Mutating a minibinder against a bacterial nucleotidyltransferase domain

Our target is a bacterial nucleotidyltransferase domain: MNNSFGIYEKSFNLIVKTLFSFPEIEKAWIFGSRALGNYKKGSDIDIALEGKNINLDTLANLSGLLNDELEIPYELDLIDIKNCDNTDLLTHIKQKGILFLNRTELPPSIREPLD

We start from this minibinder: NQIRKLIKFLEKVIKKAEKKLKETDDEEIKKELKKVIEYLQKVEDKLKKDKNKGFDSFKKALRAVLRAARRARKLIRRQ

Backbone model:
Amino acid sequence: MNNSFGIYEKSFNLIVKTLFSFPEIEKAWIFGSRALGNYKKGSDIDIALEGKNINLDTLANLSGLLNDELEIPYELDLIDIKNCDNTDLLTHIKQKGILFLNRTELPPSIREPLD
Amino acid sequence: NQIRKLIKFLEKVIKKAEKKLKETDDEEIKKELKKVIEYLQKVEDKLKKDKNKGFDSFKKALRAVLRAARRARKLIRRQ
């Protein structure tokens, strides 16, 4: 287990790979018990998603892949933070969520080694 | 108005499931579609009644909607 969330490495890699395969997903955070560190063996994986073009069809497709089709022995709960009006939930994600996927490029000063 | 968006999404899923019900000749798929449509309608009715519950209520509502949609999508895709 190579992560602080208590998720099998193979499963975590599948989650990351699957999320990355949806270009509309720009960022992802783990929140809830696995971000707080008080998870149990059977705890769900709570994931918050950010991206301009994420909608409920995106979430349904992702949920189908992650929860039904792929061999991931965890239940995943997906939230689109741009379409969530729950203030308490958003506050929790901002304060305790742990970013684990970011499609953002490296800063320009880093990615341009000049000749 | 996250609940209203969930209700609108459920109505779209119900329409797709009803279309598949009319198109399929498989009696087992028809039986399963009728059960899923009834389940989707029950989730929709609960959302219309139970507003403003806070963190756990919204997360539970979203989970129920996505679970219902996953069941419907499996049946809609079957031949």

Every structure and every effect we discuss comes from computation, and none has been measured in an experiment.

1. K5R versus the starting sequence, our first working design: equivalent in predicted binding. On the binder's first helix, K5 hydrogen bonds to target N83. Arginine keeps that bond and also reaches the backbone of N83, but the addition seems to be worth little, and we keep lysine.

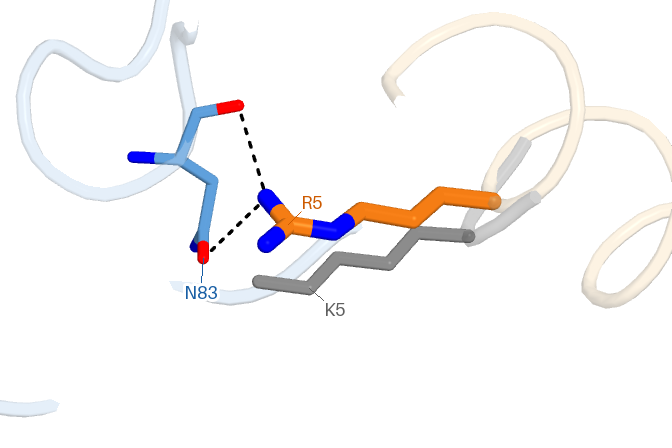
K5R beside target N83, with the old side chain in gray, the new one in orange and the target's residue in blue. The close-ups each come from a single predicted structure, whose polar contacts are dashed; a bond that most other predictions lack is treated as absent in the text.

2. The binder with K59Y is a weaker predicted hit than the working design. K59, on the binder's third helix, forms a salt bridge with target D46 and rests against target D77. The tyrosine variant cannot be placed reliably, so we can only infer that a bulky, neutral ring suits this acidic patch less well. Lysine stays.

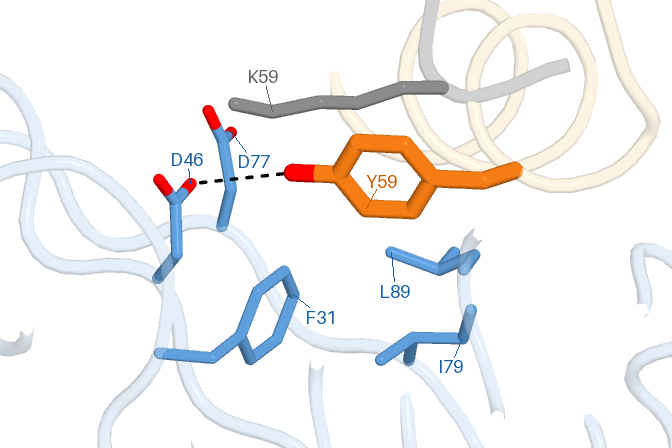
K59Y with target F31, D46, D77, I79 and L89.

3. What R63Q does to predicted binding is improve it. On the third helix, binder R63 forms salt bridges with target D44 and D77. Glutamine gives these up, lies against D77 and hydrogen bonds to the backbone of target L78, while binder Q2 loses its bond to the backbone of target D85. A well-placed backbone bond may be worth more here than salt bridges, which compete with water. We carry R63Q forward.

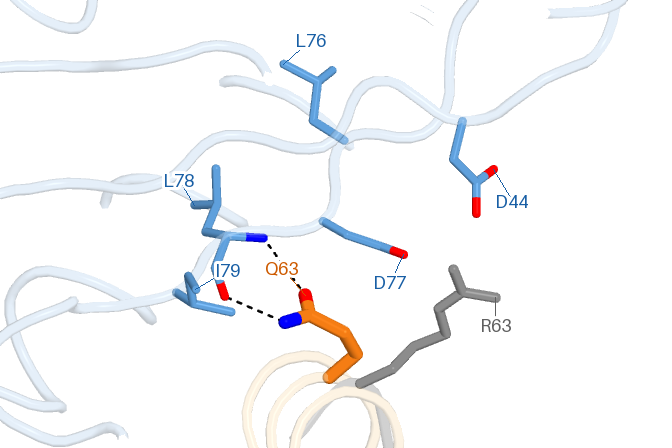
R63Q with target D44 and the strand from L76 to I79.

4. K5R+R73F versus the working design: predicted to be stronger. Binder residue 5 trades its hydrogen bond to target N83 for packing against target L56 and N83. On the third helix, binder R73 has a salt bridge to target D57 and a hydrogen bond to N61, whereas phenylalanine lies across target D57, A60 and N61. Nearby, binder K74 gains a salt bridge to target D68. Covering the small, nonpolar A60 with a ring plausibly helps, since K5R alone changed little, though R5 now makes different contacts. We keep both mutations.

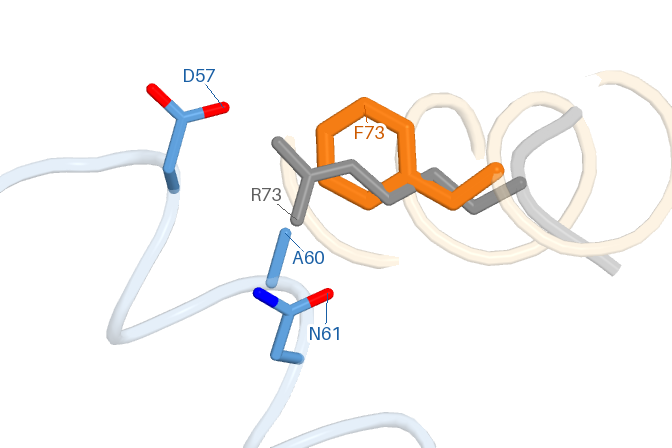
R73F with target D57, A60 and N61.

5. With F9E+F55N, the binder is a far weaker predicted hit. Binder F9, on the first helix, covers target L56 and D57; glutamate only grazes L56, and binder L6 loses that leucine too. In a binder loop, residue 55 leaves target L89 and hydrogen bonds to target N86. Both mutations remove hydrophobic contact, and the new acid may repel D57, so either could be responsible. We take neither.

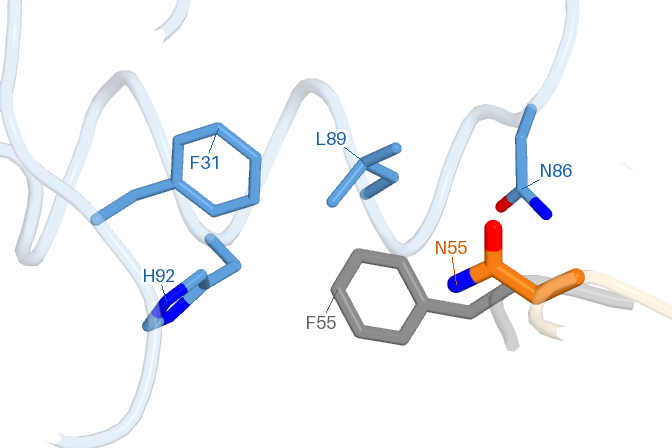
F55N with target F31, N86, L89 and H92.

6. What F58L does to modelled binding is reduce it. Binder F58, on the third helix, sits against target C84, while leucine only brushes target D85. Binder Q2 also loses C84, and binder F73 loses target N61. Leucine may be too short to reach this target loop properly, and we keep the ring.

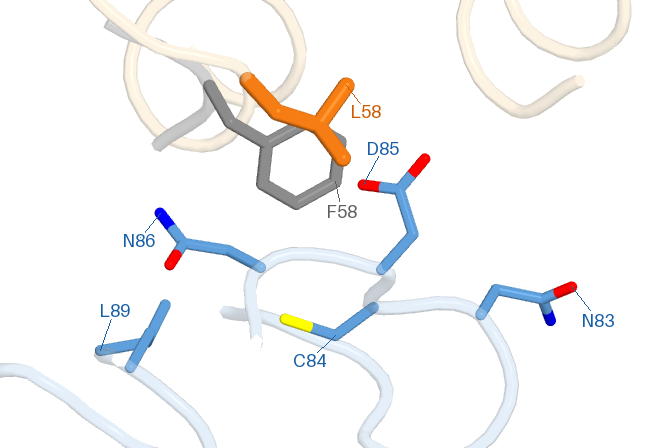
F58L with target residues N83 to N86 and L89.

7. F58L+R70H versus the working design: equivalent, by prediction. Binder residue 58 again loses target C84. On the third helix, binder R70 hydrogen bonds to target S63 and pairs with target D68; histidine drops both bonds and rests on target G64, D68 and E69. Binder R67 gains a salt bridge to target E75. Since F58L alone is harmful, R70H appears to compensate, but the working design stays as it is.

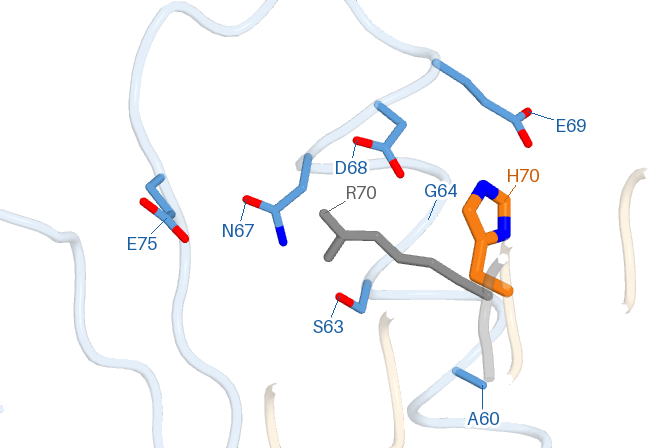
R70H with target S63, G64, N67, D68 and E69.

8. The binder with L6F+Q63L is predicted to be a much weaker hit. On the first helix, binder residue 6 touches target L56 as either leucine or phenylalanine. Binder L63 still meets target D77, but its side chain cannot hydrogen bond to the backbone of target L78. That loss is a plausible cause, although this pair cannot separate it from the added bulk at position 6. We drop both.

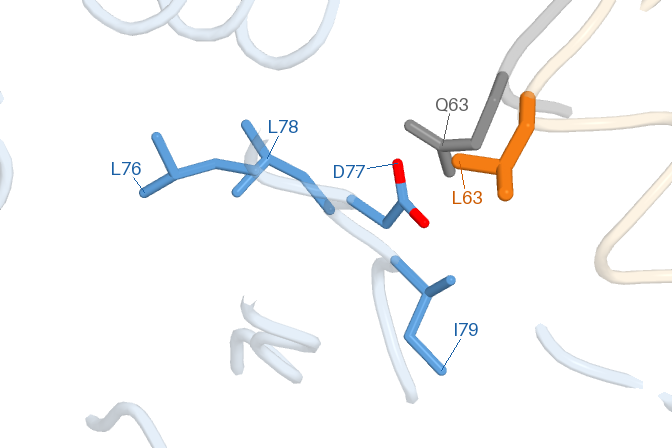
Q63L with target L76, D77, L78 and I79.

9. What Q2R does to predicted binding is reduce it sharply. Early in the first helix, binder Q2 hydrogen bonds to the backbone of target N83 and nestles along N83, C84 and D85. Arginine contacts only D85, forming a salt bridge. The charge pair apparently cannot replace a close fit to the loop, so glutamine stays.

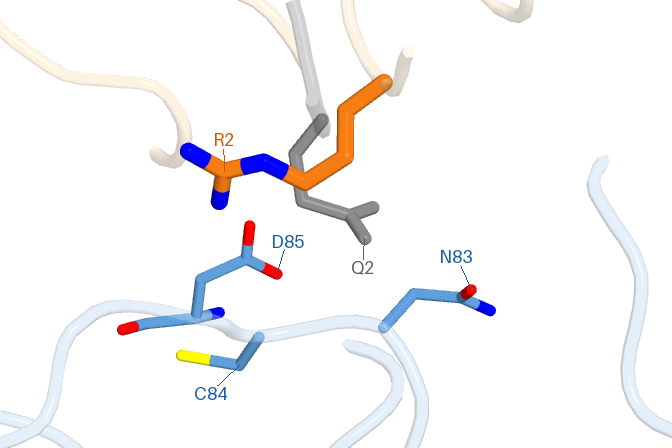
Q2R with target N83, C84 and D85.

10. F9Q+F55L versus the working design: far weaker in predicted binding. Binder Q9 keeps target L56 but loses D57, while binder L55 preserves the contact with target L89. The binder shifts on the target, and its L6 comes away from L56. Either ring might help to seat it, and we retain both phenylalanines.

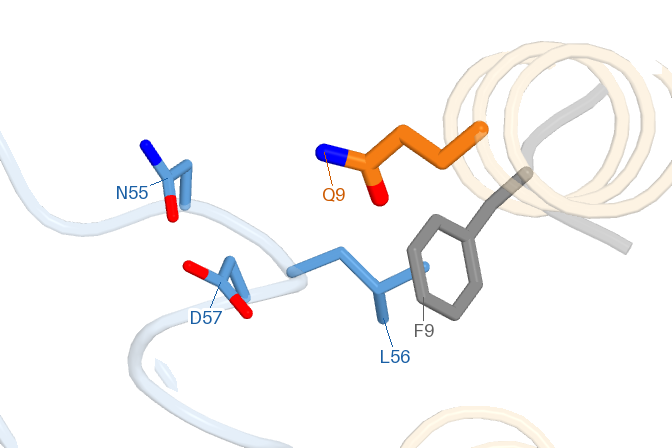
F9Q with target N55, L56 and D57.

11. With L66Q, we get a far weaker predicted hit. Binder L66, in the middle of the third helix, presses against target L59 and A60. The glutamine variant yields no trustworthy placement, so we have no new contacts to inspect. A polar amide is probably costly to bury against these nonpolar side chains. We keep leucine.

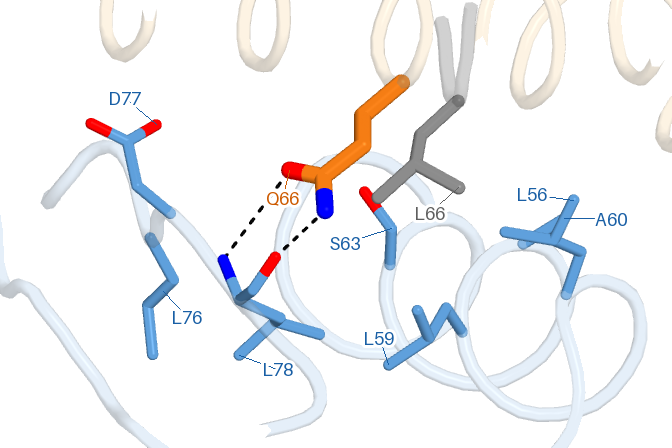
L66Q with target L56, L59, A60, S63 and residues L76 to L78.

12. What F9V does to computed binding is reduce it greatly. Valine still touches target L56 but no longer reaches D57, and binder L6 again loses L56, as it does with glutamate or glutamine at position 9. This time the mutation stands alone, so we can infer that hydrophobicity is not enough and that the ring's size and shape matter. F9 stays.

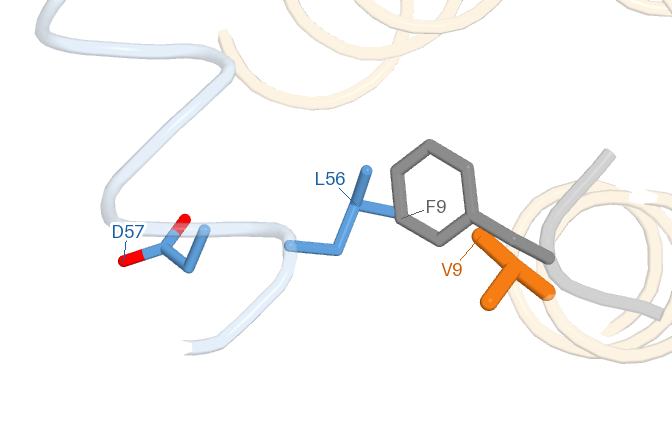
F9V with target L56 and D57.

13. F55M+K59R versus the working design: predicted to be far weaker. Methionine keeps target L89 and adds N86, and arginine, like lysine, touches target F31 and pairs with target D46. Farther away, binder Q2 loses target C84 and binder K74 loses target D68. The local contacts do not explain so large a drop, and we adopt neither mutation.

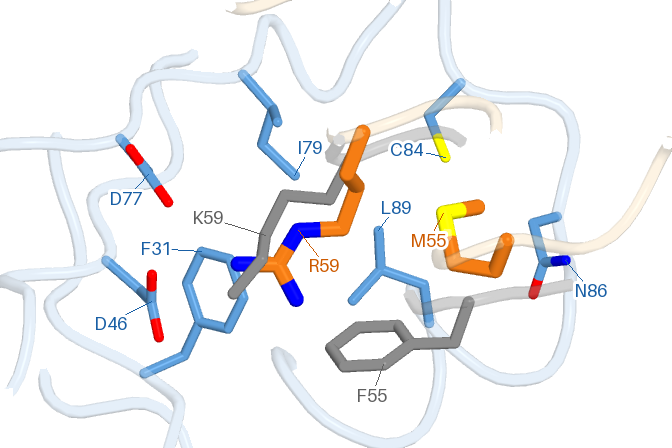
F55M+K59R with target F31, D46, D77, N86 and L89.

14. The binder with N1S+R70G is a stronger predicted hit than the working design. At the binder's tip, N1 only skims target D85, and serine makes no lasting contact. Glycine gives up the bonds from binder R70 to target S63 and D68, and scarcely meets target A60 and G64. Meanwhile binder F9, K59 and Q63 gain packing against target A60, D77 and L78, respectively. Removing a long side chain may let the helices settle, which would fit the apparent benefit of histidine there, but neither mutation is tested alone. Both go forward.

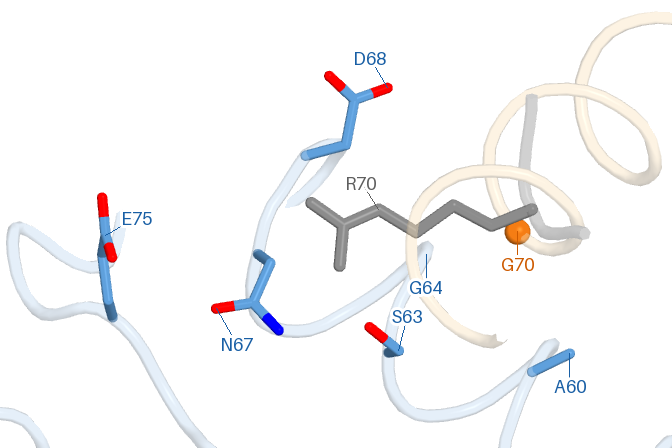
R70G with target A60, S63, G64, N67 and D68.

15. What K34R+Q63K does to predicted binding is reduce it. Binder residue 34, on the second helix, has no stable contact with the target in either form. Binder K63 forms salt bridges with target D44, E75 and D77, but loses glutamine's packing and backbone bond with target L78. This echoes the original arginine and suggests again that charge does not make up for that bond. We keep neither.

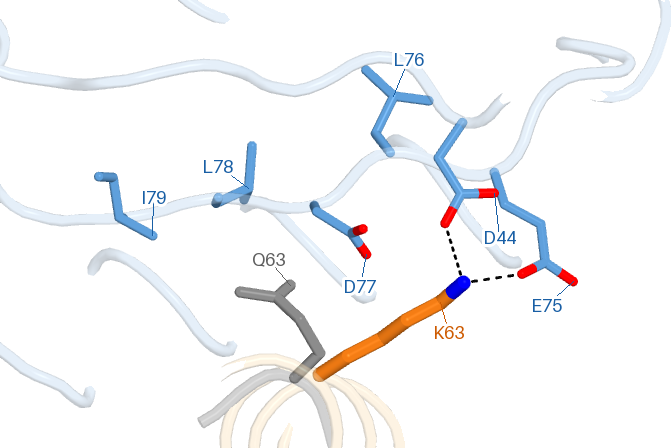
Q63K with target D44 and residues E75 to I79.

16. E38A+A69G versus the working design: equivalent in modelled binding. Binder residue 38, on the second helix, does not engage the target before or after. Binder residue 69, on the third, only grazes target A60 as alanine or glycine. Little changes at the interface, and we leave the working design alone.

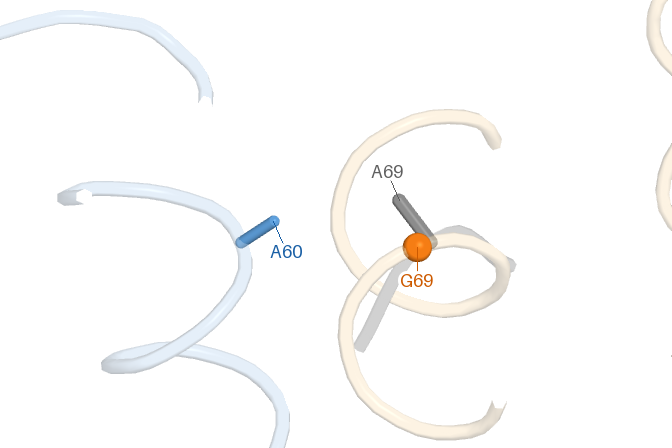
A69G with target A60.

17. The binder with Q63L alone is a far weaker predicted hit. Leucine stays against target D77 but loses both the packing and the backbone bond with target L78, and binder K59 loses its hold on D77. Now the mutation is isolated. Arginine, lysine and leucine all lack the bond to L78, which supports it as the reason glutamine is preferred. Q63 stays.

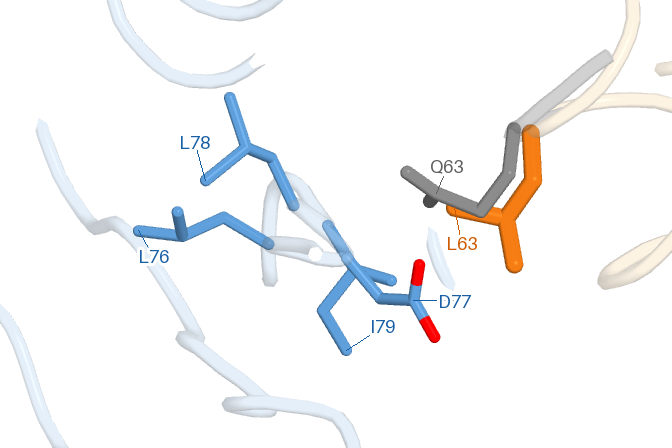
Q63L beside the target strand from L76 to I79.

18. What R71Q does to predicted binding is essentially nothing. On the third helix, binder residue 71 hardly reaches target D68 with either side chain, so its charge seems dispensable. Binder Q2 gains a hydrogen bond to target D85 without evident benefit, and we keep arginine.

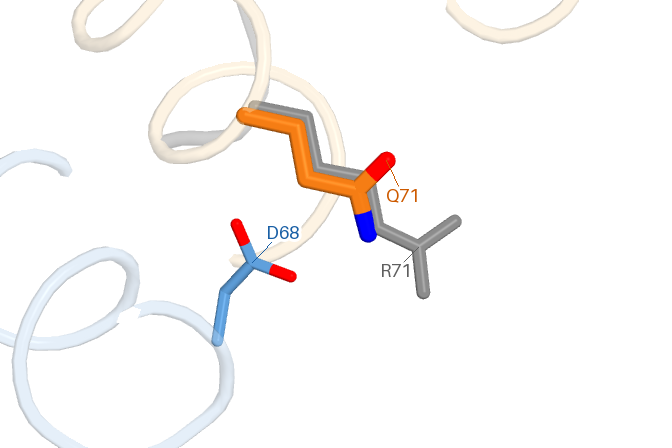
R71Q with target D68.

19. L66P+R67N versus the working design: far weaker, by prediction. Proline keeps target L59 but loses A60. Next to it, binder R67 pairs with target E75 and D77 and bonds to the backbone of L76, whereas asparagine hydrogen bonds to target S63 and D77. Binder R5 and F9 also lose contacts. Proline may distort the third helix, and asparagine removes a charge from an acidic patch; we cannot divide the cost between them. Both are dropped.

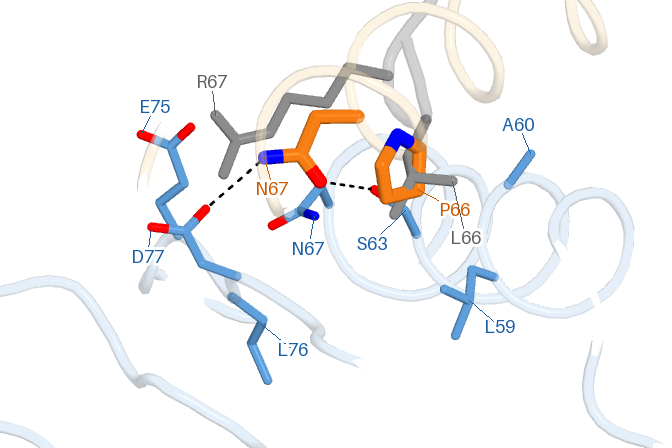
L66P+R67N with target L59, A60, S63, E75, L76 and D77.

The best design overall is therefore variant 14, which carries N1S+K5R+R63Q+R70G+R73F. It is predicted to bind far better than the start, with a confidently modelled interface.

Here is its sequence: SQIRRLIKFLEKVIKKAEKKLKETDDEEIKKELKKVIEYLQKVEDKLKKDKNKGFDSFKKALQAVLRAAGRAFKLIRRQ

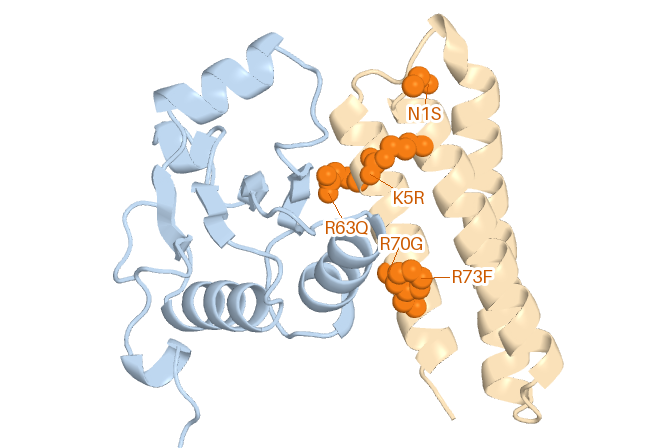
The whole final complex, with the target in pale blue, the binder in pale orange and the side chains that differ from the start as orange spheres.

So what does this target want from a binder? Along the target helix that carries L56, L59 and A60, the predictions favor hydrophobic cover. The clearest cases are a large aromatic ring at binder position 9 and leucine at 66. Binder L6 and F73 extend that cover, although the gain with F73 comes together with R5. A small residue at binder position 70 also looks favorable, on the evidence of paired mutations.

Along the target's strand and the loop after it, the predictions favor glutamines that reach the backbone: binder Q63 for target L78, and binder Q2 for target N83. Around them, the positive binder residues K59 and R67 meet the acidic patch of target D46, E75 and D77, and binder L62 covers target I79. Phenylalanine is preferred to leucine at binder position 58, while the changes tried at 38, 69 and 71 matter little.

The predictions argue against trading either glutamine for a positive charge, even with acids nearby, and against leucine at binder position 63, a smaller side chain at 9, tyrosine at 59 or glutamine at 66. Proline at 66 and replacements of binder F55 also call for caution, though each appears only alongside another mutation.